# Designing a minibinder against ribosomal protein L18e

The target is L18e, a protein of the 50S ribosomal subunit, from an archaeon of the DPANN group.

Target sequence: MKLRNFTDNSKKELILALKKQHVKDKKQLWLDLAKRLNKASRNMPAVNLKKIEQNTKENDIVIVAGKILSDGELSKKITLCSFNASESALDKIKEANCKYIGFDELMKLKKLNNVKIMA

Starting binder, 70 residues: SEEEEEEYLEELIEIIEAAIEAPGREYMLLPDEMELFIDYMYELAEENGKRLIYYYDEEYELYVFRFAPQ

A model of the two together, with the target as the first chain:
Amino acid sequence: MKLRNFTDNSKKELILALKKQHVKDKKQLWLDLAKRLNKASRNMPAVNLKKIEQNTKENDIVIVAGKILSDGELSKKITLCSFNASESALDKIKEANCKYIGFDELMKLKKLNNVKIMA
Amino acid sequence: SEEEEEEYLEELIEIIEAAIEAPGREYMLLPDEMELFIDYMYELAEENGKRLIYYYDEEYELYVFRFAPQ
Repeated sequence: MKLRNFTDNSKKELILALKKQHVKDKKQLWLDLAKRLNKASRNMPAVNLKKIEQNTKENDIVIVAGKILSDGELSKKITLCSFNASESALDKIKEANCKYIGFDELMKLKKLNNVKIMA
Repeated sequence: SEEEEEEYLEELIEIIEAAIEAPGREYMLLPDEMELFIDYMYELAEENGKRLIYYYDEEYELYVFRFAPQ
């Protein structure tokens, strides 16, 4: 009984976790993220740090339902969450003293103020 | 494994059963999930005096559903 089984197993599991979190706390954020993550690989966002910097404010939580790429620089203190990120993007995020968190940690946050989903 | 797949399906059943308890709220199923559970969802709606309402969301390539009073 297969639903989606090839290279997308970790994405399938994340989608399920988000759907479960939506049932638990009734926040539309989780359902919206699950919908966005379900898109085919070719249609998932790949977002550079340049675009993130241009569209965020200090202390924002930025969520990419896709991959964060490394072009650009970060000068603001923000928290980033994504399904994937390039190694160089992770290095730049660390060097800029920004936080990079996984979806598990995101779902455990008590307050989700200043949340942005970027595409 | 078969055990992981069985757990996945059981968790989907729990989501569907939670949806019947929260009429009017929208939930989602992937196309393969909808195919597997659509008959069960109609049966559950009938047993609970509810209507199943759903549509295919072409933007996200998935089904959105909710239960409503009959």

The site is mostly helical. Target lysines K12, K19, K20, K26, K35 and K39 give it positive charge, with nonpolar L16, V23 and A34 and polar H22 and N38 among them. Every effect described here rests on a computer model's assessment of the interface, so structures and outcomes alike are calculated, not measured. Each round swaps residues in the binder and compares the result with the baseline, the best design so far.

## The binder's strands and loops

Round 1 pairs R25M with L62V, and predicted binding is stronger. Loop residue R25 lies against target K26 and hydrogen-bonds to its backbone. Methionine gives up that bond but touches both H22 and K26, and removes a positive charge beside a lysine. On the third strand, valine keeps leucine's contacts with target K35 and N38, while binder D57 gains a salt bridge to K35. Neither swap can take sole credit, and both enter the baseline.

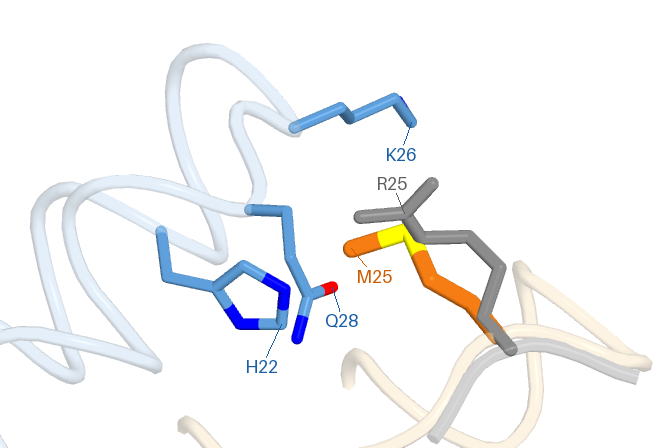
R25M near target H22 and K26, with the old side chain gray, the new one orange and target residues blue. In every panel, a dashed line is a polar contact in that particular model; some don't hold up in repeat predictions, and the text doesn't count them.

Round 2 tries L30Y and D57N, which underperform badly in silico. In the baseline, loop residue L30 rests against target N38, and D57, on the second strand, pairs with target K35. The variant has no reliably modelled placement. Added bulk, lost charge or both could be responsible.

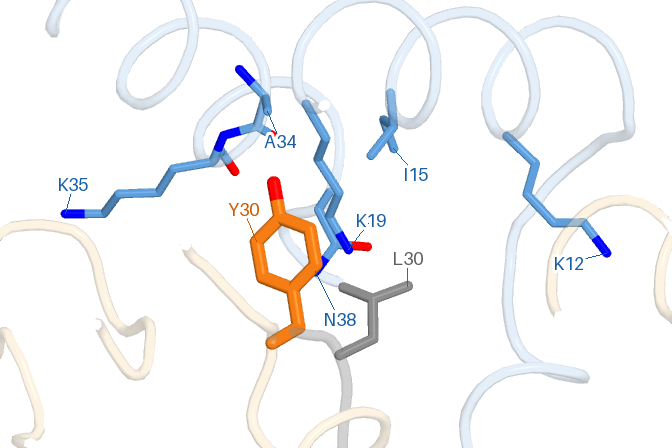
L30Y with target K12, K35 and N38 among its neighbors.

With L30K and E61R in round 3, predicted binding is much weaker. Binder E61, on the third strand, has a backbone hydrogen bond to target N38 and a salt bridge to target R42. The swaps remove that acid and bring two positive side chains to a positive surface, so repulsion may explain why no convincing complex emerges.

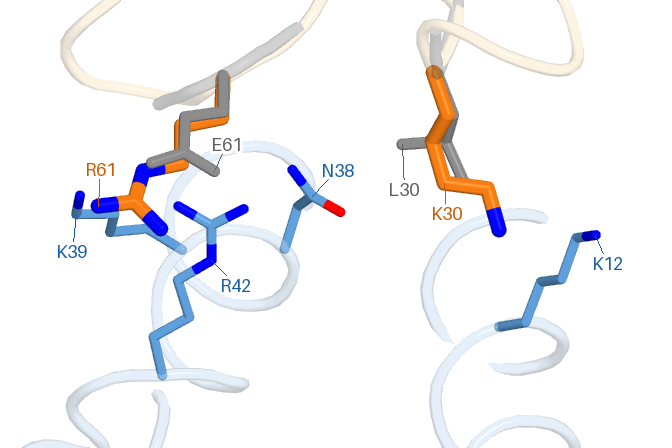
L30K and E61R laid onto the earlier design's pose, near target K12, N38, K39 and R42.

Round 4 combines L29Y and V64A, and the pair falls far below the baseline in silico, with no dependable docking. These strand residues only graze target K19 and K35, respectively. Such light contacts do not explain the loss, which might instead reflect disturbed packing within the binder.

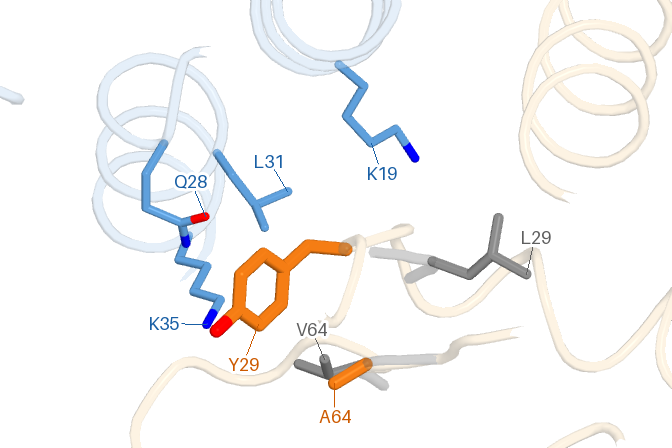
L29Y and V64A overlaid on the earlier pose, with target K19, L31 and K35.

## The first helix and the loop contacts

Round 5 makes the single swap E11A, which outperforms the baseline in silico. On the first helix, E11 contacts target L16 and K20 and forms a salt bridge with the latter, whereas alanine touches only L16. Binder M28 gains a backbone hydrogen bond to target K19, although three pairings disappear: binder I15 with K20, M28 with L31, and E61 with R42. A small, helix-favoring residue may let the binder settle better, and exposed salt bridges often contribute little. E11A is carried forward.

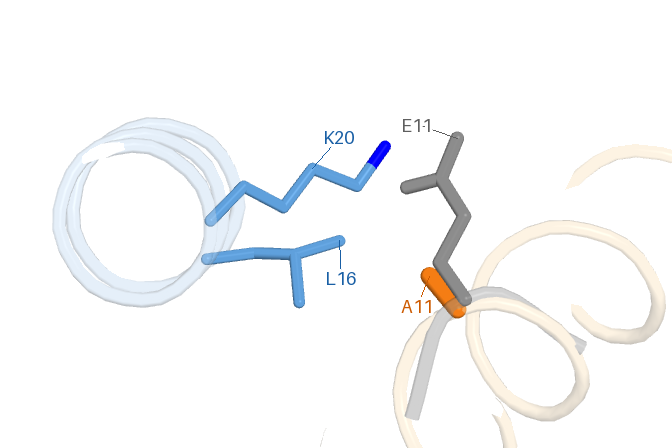
E11A beside target L16 and K20.

L30V, in round 6, leaves predicted binding about the same. The shorter valine only brushes target N38, and binder M28 regains contact with target L31. Leucine's full reach seems unnecessary, but the baseline keeps it.

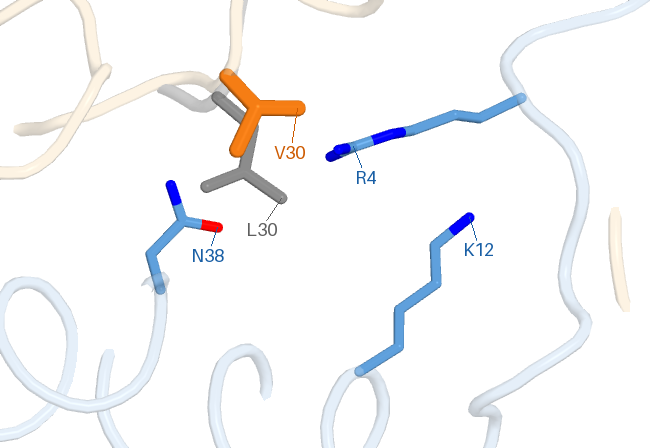
L30V with target R4, K12 and N38.

Round 7 tests M25G, and the design performs on a par with the baseline in silico. Glycine loses methionine's contacts with target H22 and K26, while binder E4 comes near the like-charged target E13. Methionine stays, though its contacts appear dispensable, which cautions against crediting them for round 1.

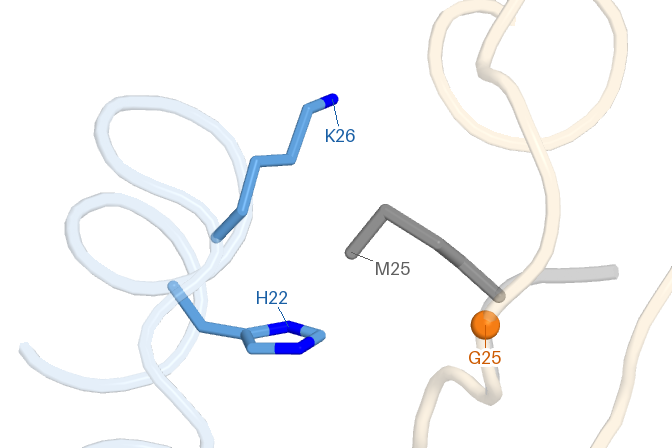
M25G next to target H22 and K26.

Round 8 joins E6R to Y27H, with little change in predicted binding. Position 6, on the first helix, makes no lasting target contact either way. On the first strand, Y27 lies against target H22 and V23, while the smaller histidine skims these and L31. Binder M28 again reaches L31. Close tyrosine packing looks optional, and neither swap is kept.

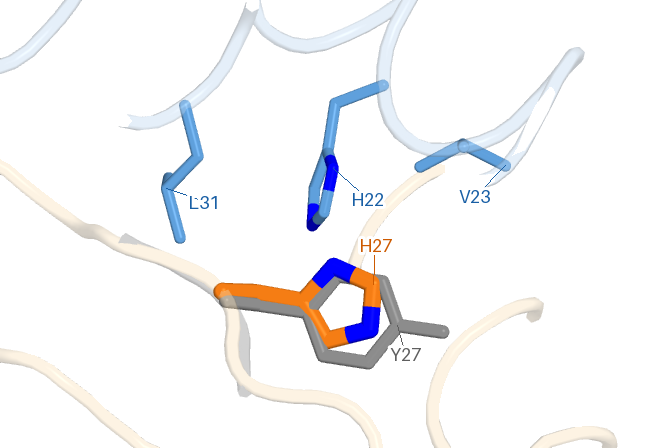
Y27H facing target H22, V23 and L31.

In round 9, Y60D underperforms in silico. Loop residue Y60 lies against target K35, R36 and K39, with a backbone hydrogen bond to N38. Aspartate keeps that bond and the K35 contact and forms a salt bridge with K39, but loses the packing against R36 and K39. Binder I15 and M28 recover contacts with target K20 and L31, to no net benefit. Lysine and arginine have long hydrocarbon stems, and covering them with a ring apparently matters more here than pairing a charge.

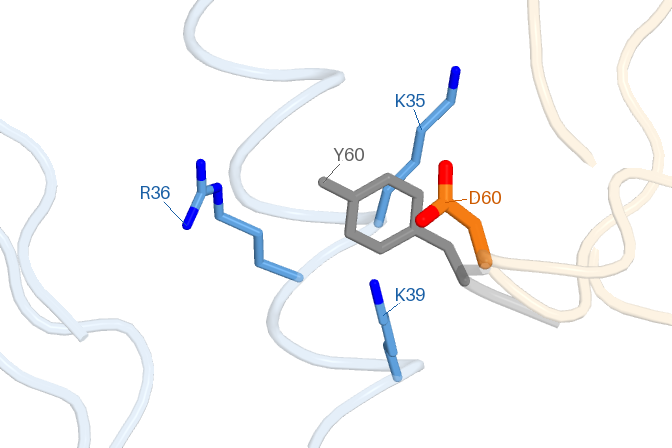
Y60D among target K35, R36 and K39.

Predicted binding is essentially unchanged by E5A in round 10. Neither side chain at this first-helix position consistently reaches the target, and the glutamate stays.

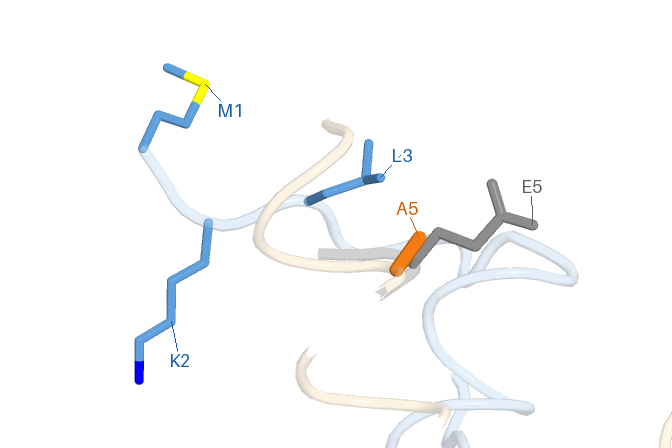
E5A with target M1, K2 and L3.

## The surface facing the target's lysines

Round 11 brings L12F together with E61Q, and predicted binding is far weaker. On the first helix, L12 lightly touches target L16 and K19, while phenylalanine sits against L16. Glutamine preserves position 61's backbone bond to target N38, but the binder as a whole moves. The larger ring or the lost negative charge could be the cause.

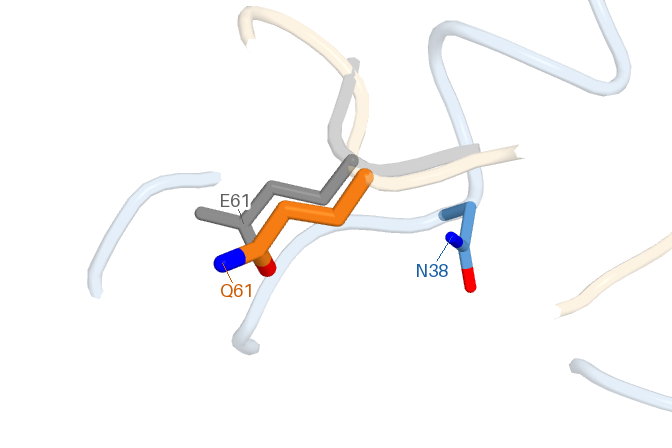
E61Q beside target N38.

M28K, the swap in round 12, underperforms severely in silico. From the first strand, M28 nestles against target A34, K19 and K35, besides its backbone bond to K19. With lysine, the model cannot place the binder with confidence. A flexible nonpolar chain suits this spot, whereas a positive charge between two lysines is probably repelled.

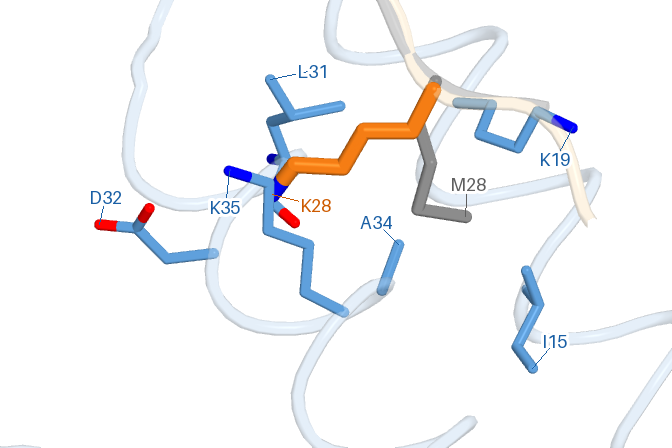
M28K on the earlier design's pose, surrounded by target K19, L31, A34 and K35.

Round 13 introduces E35Q, which roughly matches the baseline in silico. This second-helix position has no persistent target contact before or after, though binder M28 picks up target L31. This acid seems expendable, but the swap is not adopted.

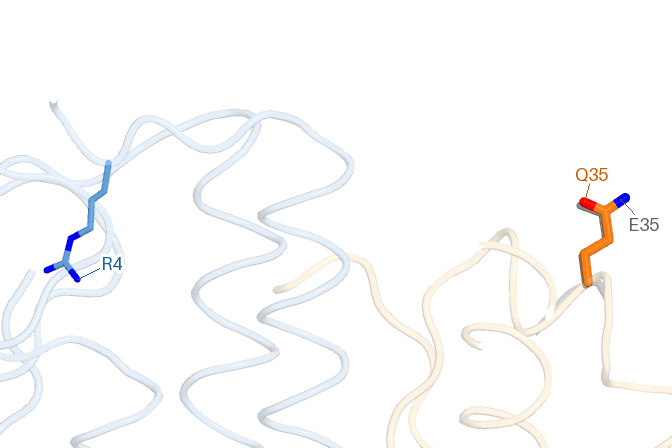
E35Q with target R4.

With V64I in round 14, predicted binding holds about level. Isoleucine turns a glancing contact from the third strand to target K35 into a fuller one, and binder M28 touches target L31. The extra contact brings no evident gain, so valine remains.

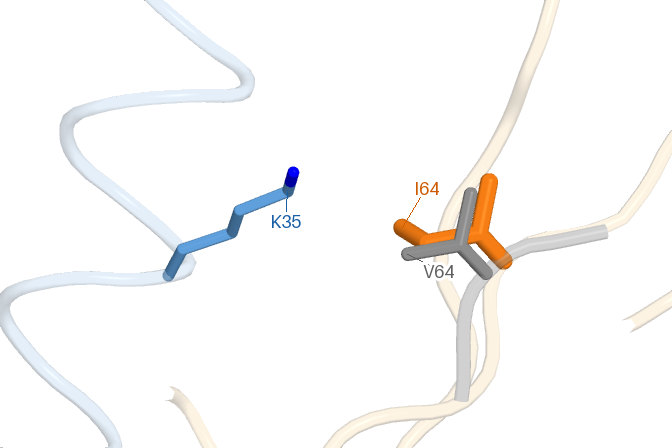
V64I next to target K35.

Round 15 tests E33R, and predicted binding becomes much weaker. On the second helix, E33 forms a salt bridge with target K19. Arginine replaces attraction with likely repulsion, and no trustworthy bound arrangement is found. Charge seems to matter here, although a reversal cannot show what a neutral residue would do.

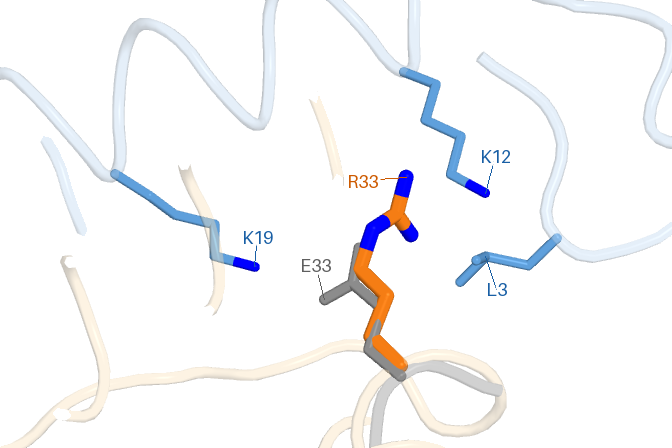
E33R superimposed on the earlier pose, with target L3, K12 and K19.

## Positions near target H22, N38 and the N-terminus

Y27F and V62N, paired in round 16, underperform by a wide margin in silico. Phenylalanine loses tyrosine's contacts with target H22 and V23. Asparagine only grazes target K35 and N38, where valine sat against N38, and binder E61 loses its backbone bond to N38. New contacts do not compensate: binder M25 meets V23, and binder E26 and E59 make backbone hydrogen bonds to H22 and K39. Asparagine is polar and less suited to strands than valine, so it may unsettle this region, but neither swap is isolated.

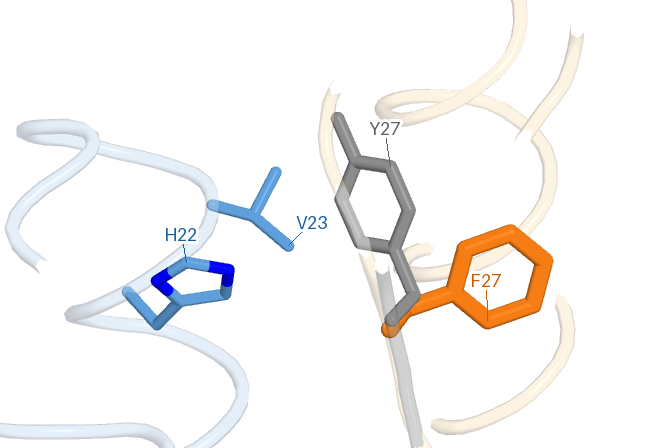
Y27F facing target H22 and V23.

Round 17 tries L9M, with no appreciable change in predicted binding. Both nonpolar side chains on the first helix lack regular contact with the target, and leucine is retained.

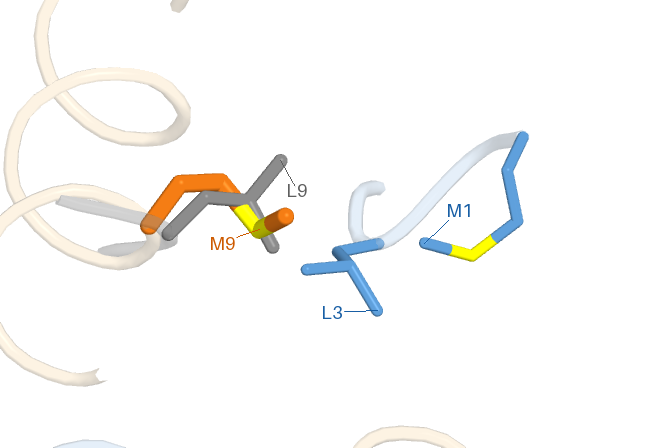
L9M with target M1 and L3.

Round 18 combines M25R with V62N, and predicted binding is far weaker. Arginine keeps contact with target K26 but loses H22, asparagine again skims K35 and N38, and binder L30 gains contact with target K12. Two large losses share V62N, which makes it the likelier cause, although it is never tested alone.

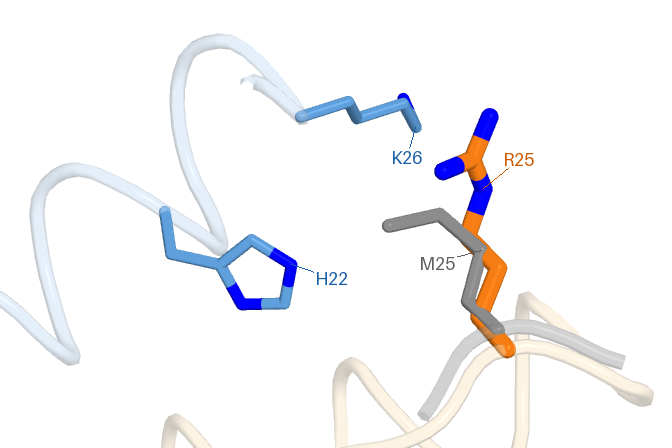
M25R beside target H22 and K26.

## What the target wants from a binder

The best design comes from round 5 and carries E11A, R25M and L62V. Its interface is modelled with confidence, and its predicted binding is much stronger than that of the starting binder.

Final sequence: SEEEEEEYLEALIEIIEAAIEAPGMEYMLLPDEMELFIDYMYELAEENGKRLIYYYDEEYEVYVFRFAPQ

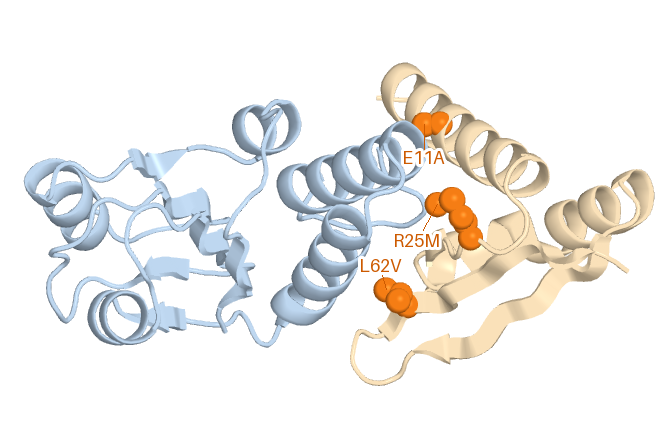
The final complex, with the target pale blue, the binder pale orange and side chains that differ from the start as orange spheres.

The predictions favor nonpolar packing against the target's lysine stems, supported by well-placed acids. The clearest support is for binder M28 between target K19, A34 and K35, aromatic Y60 across K35, R36 and K39, and acidic E33 opposite K19. Small alanine is preferred to glutamate at position 11 beside target L16, and position 62 probably needs a nonpolar strand residue near N38.

Binder Y8 and I15 cover target K12, L16, K19 and V23, and D32 pairs with K12, but these positions are untested. The backbones of binder residues 60 and 61 hold target N38. Positions 25, 27 and 30 tolerate some smaller side chains.

The predictions argue against positive charge at binder positions 28 and 33, against trading the ring at 60 for aspartate and, less certainly, against asparagine at 62 or losing the acid at 61. An added salt bridge or contact does not by itself mean stronger predicted binding.